The starting design is a 63-residue minibinder modelled against a Bacteroidota protein containing a type IV restriction endonuclease Mrr domain.

Target sequence: MANYSIQTLAGHFNICDNGGTVQIKGKAFEDLACYLFETIPGVSIALRNQMNAYNNEEIDVAIWNDKSRYGLNFLPNVVLIECKNWSNAVSSIEVNWFCQKLASRGLDFGILIANNGITGNTDDLSAAHNTIAFHLAQKRKVVVITRAEINALTNTNQLVHLIKEKICLLSVAGRIA

Starting binder: QVYTFPNPNGANAYYYYLDARDLIREGRPDEEVRRAKERAERHLERAEGDGREAIERAAREVR

Computed backbone of the complex, before any changes:
Amino acid sequence: MANYSIQTLAGHFNICDNGGTVQIKGKAFEDLACYLFETIPGVSIALRNQMNAYNNEEIDVAIWNDKSRYGLNFLPNVVLIECKNWSNAVSSIEVNWFCQKLASRGLDFGILIANNGITGNTDDLSAAHNTIAFHLAQKRKVVVITRAEINALTNTNQLVHLIKEKICLLSVAGRIA
Amino acid sequence: QVYTFPNPNGANAYYYYLDARDLIREGRPDEEVRRAKERAERHLERAEGDGREAIERAAREVR
Repeated sequence: MANYSIQTLAGHFNICDNGGTVQIKGKAFEDLACYLFETIPGVSIALRNQMNAYNNEEIDVAIWNDKSRYGLNFLPNVVLIECKNWSNAVSSIEVNWFCQKLASRGLDFGILIANNGITGNTDDLSAAHNTIAFHLAQKRKVVVITRAEINALTNTNQLVHLIKEKICLLSVAGRIA
Repeated sequence: QVYTFPNPNGANAYYYYLDARDLIREGRPDEEVRRAKERAERHLERAEGDGREAIERAAREVR
């Protein structure tokens, strides 16, 4: 278990909230995600902002996971992370788009980080769950982590446990949040 | 003891030395121990002094 630096987190949060442009704020949110995951033992950033072979999709972050016994030993070697620093909550459309990014790459696991949470609309939330359930039947898992959940983190074990809880909630109760 | 790592390389250097320690304790092949130590050393080069005391303690346990 490693503690996150309060100063490092505060620096990222300040730019996320007070940066001069949408692009600066979005970069800072992605940088925060990279810091949170890279600090987990055995995790490294493999790619950032990479286009696919067809030049029609951009990957925000891909991590390489060595499956350290002190880290993410229960996740695949490659994990996609999508960071949504939007004023609106993440909708079922965005969830489906992210699932398609995984499917097109033959990847099994993705983490969607939503700055303003996921949709509060009951029908849209049900549609997001149905999309994830469809991909789960094809052995693809997507978990959603919110800004509020990130704000509560002080160490890497809390993030690892949060991911485990999200997987359990998804697999057992069929819920993404 | 829990350590703070502003630089992720410090955390990885520390934990790869712990991995090497665990492999030694488990009687694993010398090549596996060497690979874990090499991974730790590579991260230590990038750690910029972050967590040095913790990393040096873990490194001593693996010779």

The binder's N-terminal loop lies along the target's N terminus, with binder Y3 and F5 making backbone hydrogen bonds to target N3. On the binder's first helix, P8 rests against target Y35, E38 and T39, N12 bonds to the backbone of target E38 and G42, and Y15 meets target M1, P41 and Y70. Farther along, binder D19 and E26 form salt bridges with target R69. All structures and binding changes here are computed, and none has been measured.

## Variant 1: F5M, Y16F, E26D

Together, F5M, Y16F and E26D are predicted to impair binding. No reliable complex emerges. Y16F removes the hydroxyl available to bond with target D66, E26D shortens the reach toward target R69, and F5M removes a ring from the loop. Any of these could be responsible.

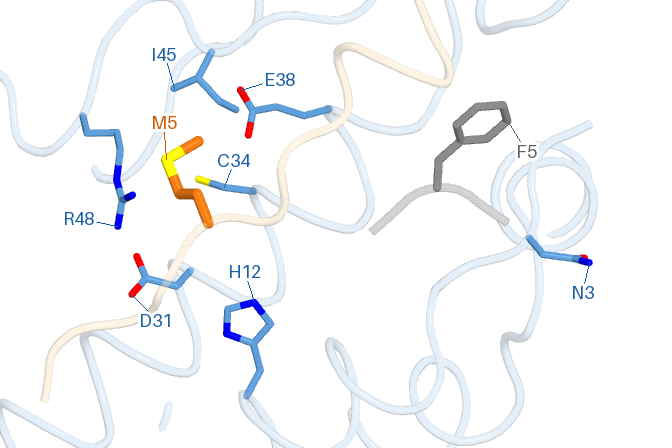
F5M overlaid on the earlier pose near target N3, C34 and E38, with the old side chain gray, the new one orange and target residues blue. Only one of the repeated predictions is pictured each time, with dashes for its possible hydrogen bonds; the discussion ignores those that don't recur across predictions.

## Variant 2: T4S, P8L, N12Y

With T4S, P8L and N12Y, the binder scores below the starting design. Its placement is uncertain. Leucine lacks the rigid ring that lay against target Y35, and tyrosine may be too bulky for the site beside target E38 and G42.

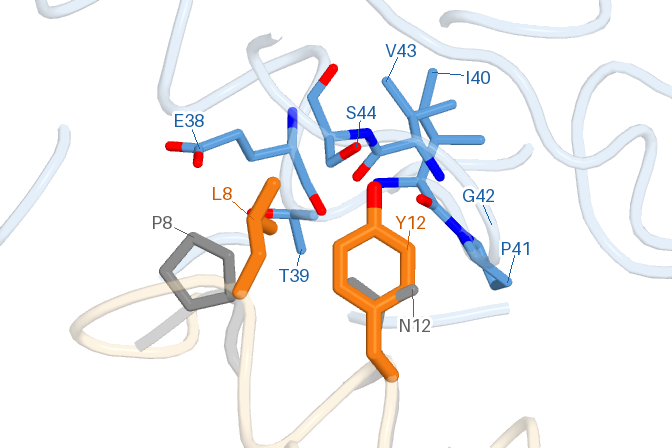
N12Y and P8L overlaid on the earlier pose, with target E38 through S44.

## Variant 3: T4Q, P8Y, D22V

Computed binding goes down with T4Q, P8Y and D22V. There is no dependable pose to inspect, but valine cannot reproduce aspartate's hydrogen bond to target Y70, and tyrosine may overfill the space that proline occupied.

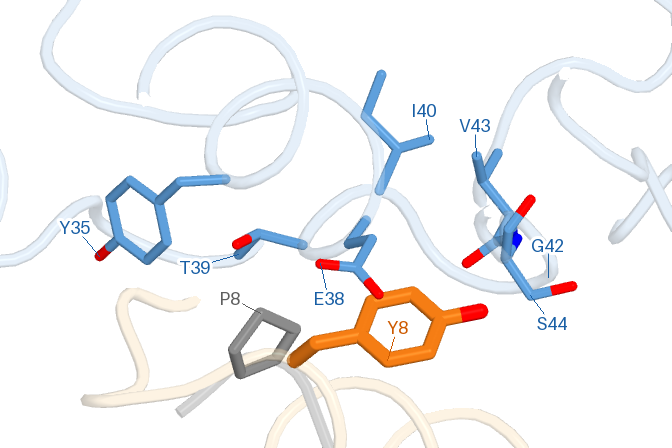
P8Y overlaid on the earlier pose near target Y35, E38 and T39.

## Variant 4: V2I, F5H, P8E

The combination of V2I, F5H and P8E is predicted to be damaging. The binder again finds no clear position. P8E would put a carboxylate near target E38, suggesting repulsion, although the two loop replacements may also contribute.

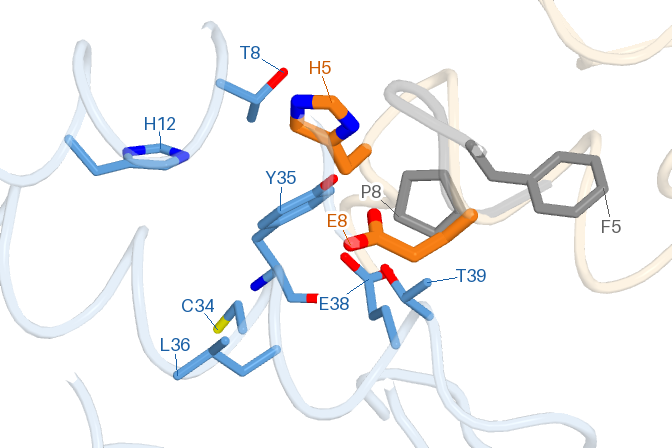
P8E and F5H overlaid on the earlier pose near target Y35, E38 and T39.

## Variant 5: V2D, P6A, A36L

V2D, P6A and A36L are predicted to improve binding, and this variant becomes the running best. Binder D2 keeps contact with target M1 but leaves N3. Binder A6 only grazes target S5, against which proline packed, and L36, on the binder's second helix, has no steady target partner. Meanwhile, binder D19 exchanges its salt bridge with target R69 for a hydrogen bond to S68 and contact with Y70. The gain cannot be assigned to one replacement.

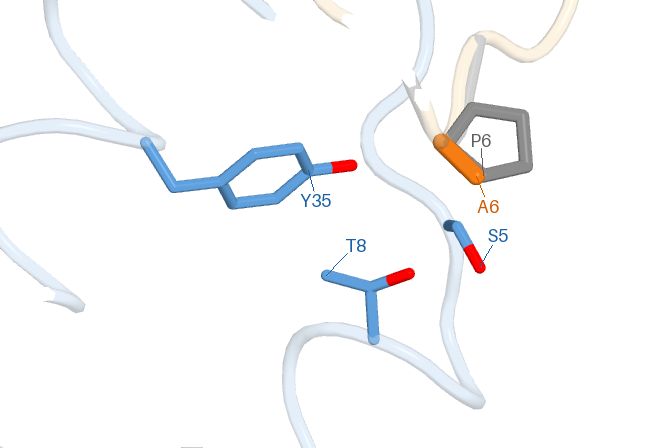
P6A beside target S5, T8 and Y35.

## Variant 6: F5M, Y15K, L18A

A variant carrying F5M, Y15K and L18A scores far below the running best. It cannot be placed reliably. Binder Y15 and L18 both lay against target Y70, so a flexible cation and a methyl group probably leave this nonpolar patch poorly covered.

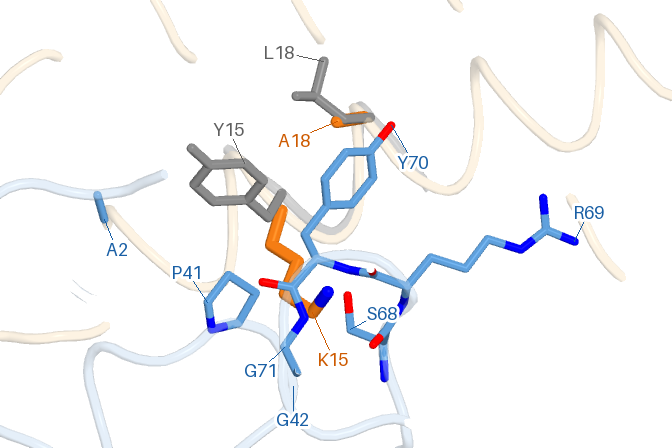
Y15K and L18A overlaid on the earlier pose near target A2, P41 and Y70.

## Variant 7: N12Q

Computed binding goes up with N12Q, which is carried forward. Glutamine keeps the hydrogen bonds to the backbone of target E38 and G42, adds others to I40 and V43, and touches P41. Its extra methylene apparently carries the amide deeper into this stretch of backbone, outweighing a loss of packing between binder Y16 and target D66.

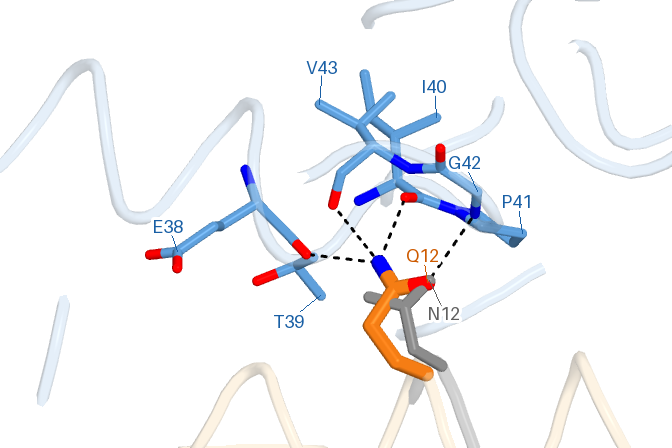
N12Q with target E38 through V43.

## Variant 8: Y15M

On its own, Y15M is predicted to impair binding severely. The complex is no longer well defined. Tyrosine bonded to the backbone of target M1 and nestled among M1, A2, P41 and Y70. Methionine offers neither a hydroxyl nor a flat ring, which suggests that hydrophobicity alone is insufficient here.

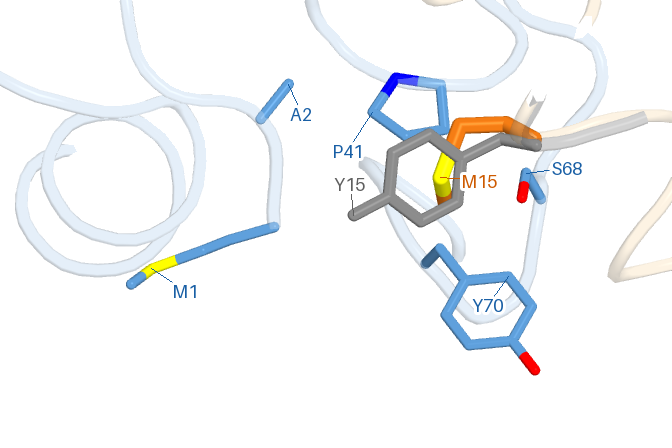
Y15M overlaid on the earlier pose near target M1, A2, P41 and Y70.

## Variant 9: R34Q, G51N, R63Q

With R34Q, G51N and R63Q, the design scores far above the running best and takes its place. Binder position 34 lies on the second helix and the others in loops, and none steadily touches the target before or after. Contacts do not explain the gain. Reduced positive charge or an effect on the binder's fold is possible.

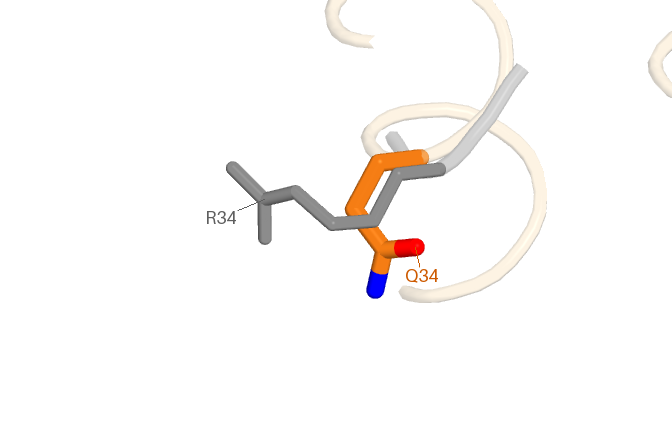
R34Q, with no target residue near enough to draw.

## Variant 10: A6S

A6S is predicted to be tolerated, scoring about level with the running best, which keeps alanine. Both small side chains merely brush target S5, T8 and Y35, and the added hydroxyl finds no steady partner there.

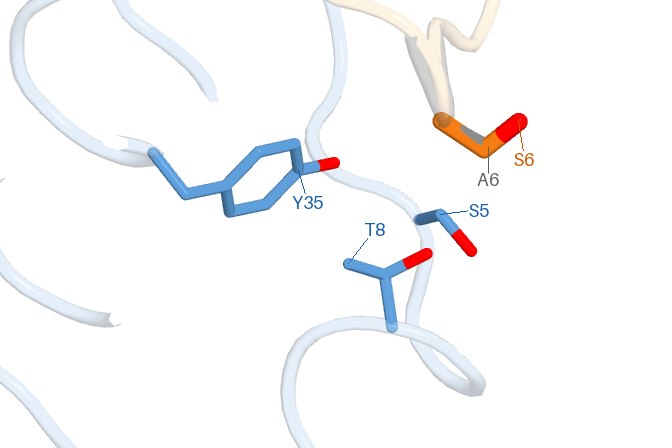
A6S beside target S5, T8 and Y35.

## Variant 11: A6F

A6F is predicted to be highly damaging. Despite its size, phenylalanine still only skims target S5, T8 and Y35, while binder T4 loses contact with target N3. The ring may disturb the loop without adding useful packing.

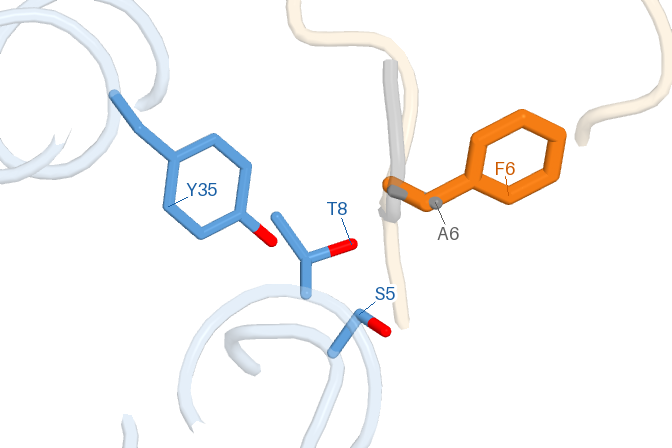
A6F beside target S5, T8 and Y35.

## Variant 12: Y3R, D19K, R39K

Computed binding goes down sharply with Y3R, D19K and R39K. Binder R3 retains the backbone bond to target N3, and binder K39 retains the salt bridge to target D66. Binder K19, however, loses hold of target S68 and Y70, and binder Y15, L18 and R21 also disengage from Y70. A new bond from binder Y15 to the backbone of target A2 does not compensate. Charge reversal near target R69 is a plausible cause, though it is not tested alone.

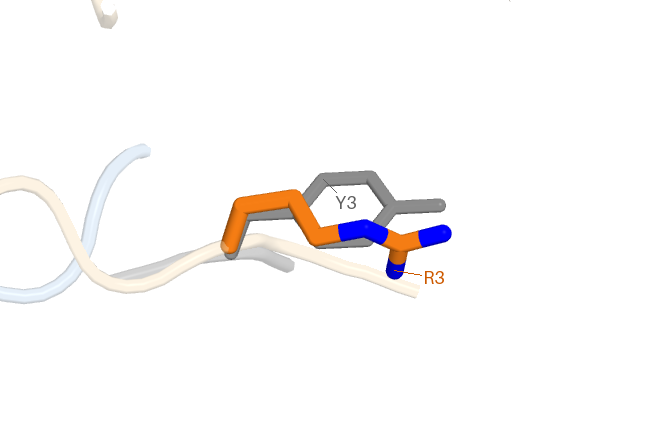
Y3R, with no target residue near enough to draw.

## Variant 13: A6P, Y15S, R39N

Combining A6P, Y15S and R39N is predicted to impair binding greatly. Proline regains contact with target S5, but serine keeps only target P41 among tyrosine's partners, and asparagine gives up the salt bridge to target D66. Binder T4 and R21 also lose their links to target N3 and Y70, respectively. The damage may be spread across these losses.

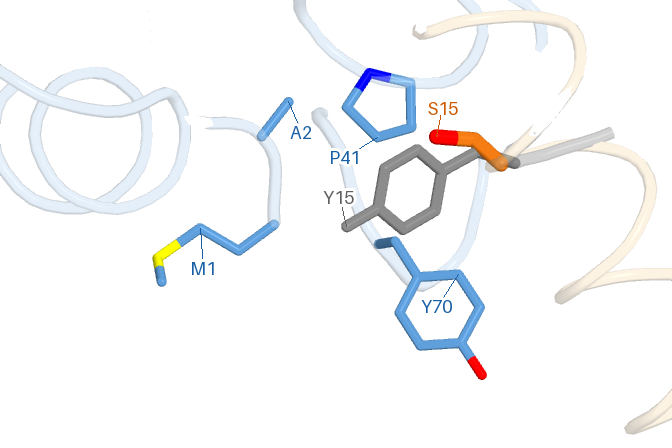
Y15S with target M1, A2, P41 and Y70.

## Variant 14: Y15V, D22E, L23F

The variant with Y15V, D22E and L23F scores far below the running best. Its pose is unresolved. Valine seems too short to span target M1, P41 and Y70 as tyrosine did, and the two larger side chains near target R69 may add to the cost.

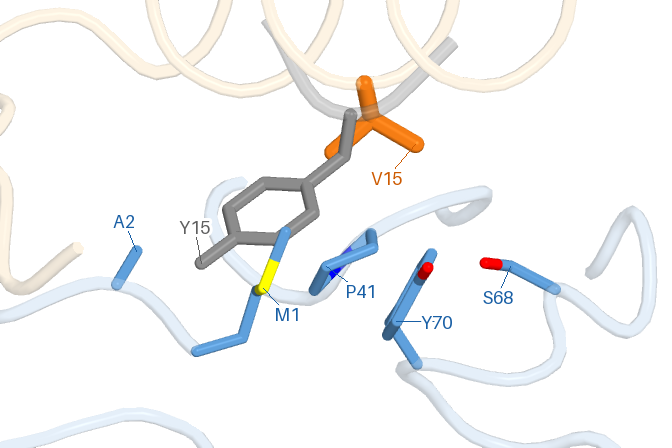
Y15V overlaid on the earlier pose near target M1, P41 and Y70.

## Variant 15: Q12S, Y15W, R21T

Q12S, Y15W and R21T together are predicted to be very damaging. No trustworthy complex results. Serine and threonine probably cannot reach the former hydrogen-bond partners, the target backbone around G42 and target Y70. Tryptophan is aromatic, but it is larger than tyrosine and lacks the hydroxyl.

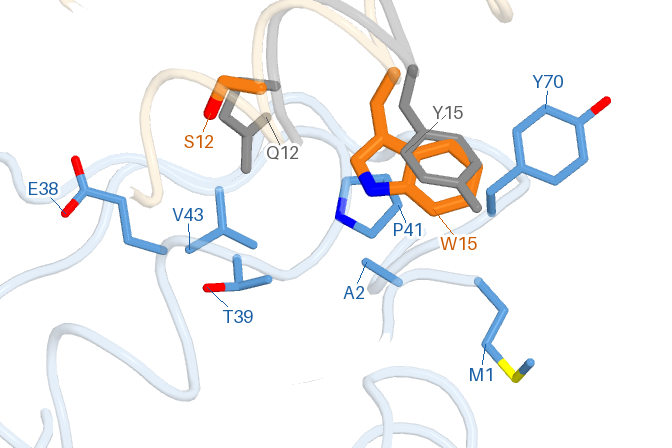
Y15W and Q12S overlaid on the earlier pose near target M1, E38, P41 and Y70.

## Variant 16: L18Y

Computed binding goes down with L18Y. Tyrosine rests on target Y70 as leucine did. Binder D19 gains packing against target S68, while binder T4 loses it against target N3. The larger side chain may shift the binder, but the contacts offer only a weak explanation.

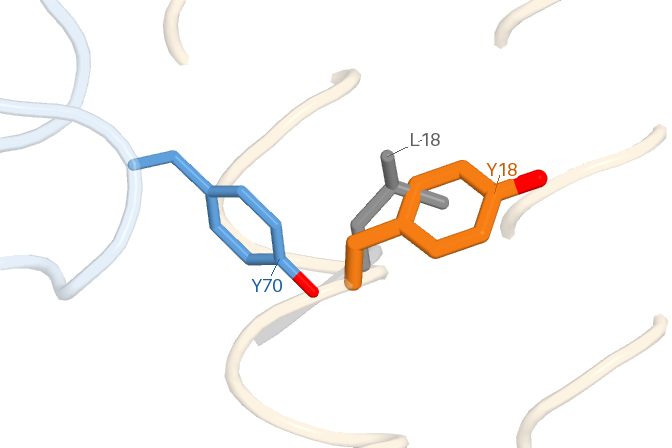
L18Y beside target Y70.

## Variant 17: P8T, Y16R, D22E

With P8T, Y16R and D22E, the binder scores far below the running best. Its position on the target is uncertain. The replacements alter the partners of target Y35 and E38, of D66, and of R69 and Y70 all at once, so their effects cannot be separated.

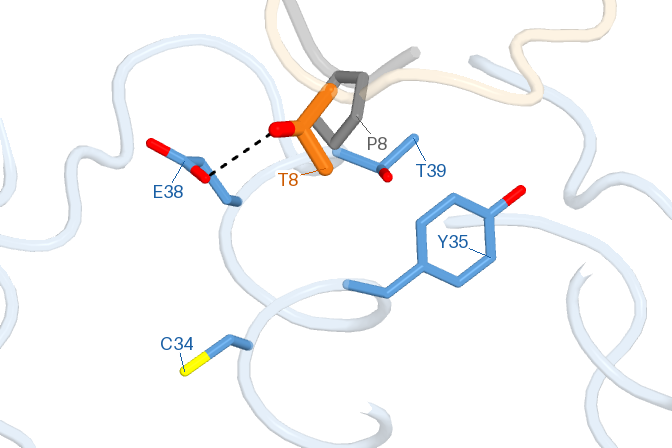
P8T with target C34, Y35, E38 and T39.

## The resulting design and the target's preferences

Variant 9 is the overall best, with computed binding far above that of the start. It carries V2D, P6A, N12Q, R34Q, A36L, G51N and R63Q, and its interface is predicted with confidence.

Final binder: QDYTFANPNGAQAYYYYLDARDLIREGRPDEEVQRLKERAERHLERAEGDNREAIERAAREVQ

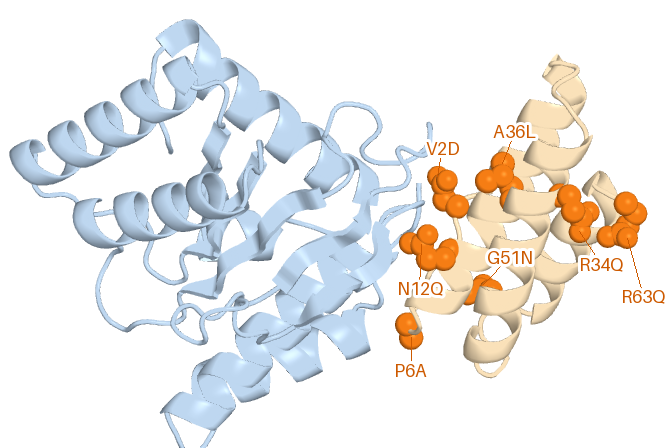
The final complex, with the target pale blue, the binder pale orange and side chains that differ from the start as orange spheres.

The predictions favor a binder whose N-terminal loop pairs with the backbone of target N3 and whose first helix runs from target Y35 past P41 to Y70. The clearest preferences are glutamine at binder position 12, whose amide reaches the target backbone from E38 to V43, and tyrosine at 15, which supplies both ring packing and a hydrogen bond. Binder position 6 suits alanine or serine, and 18 suits leucine over tyrosine.

Combined replacements give less direct support to binder P8 against target Y35, to acidic binder D19, D22 and E26 along target S68 to Y70, and to binder Y16 and R39 at target D66. Positions outside the interface also deserve attention, since the largest predicted gain arises there. The predictions argue against replacing binder Y15 or putting a bulky ring at 6 or 18 and, more tentatively, against losing P8, shortening Q12 or placing a positive charge at 19.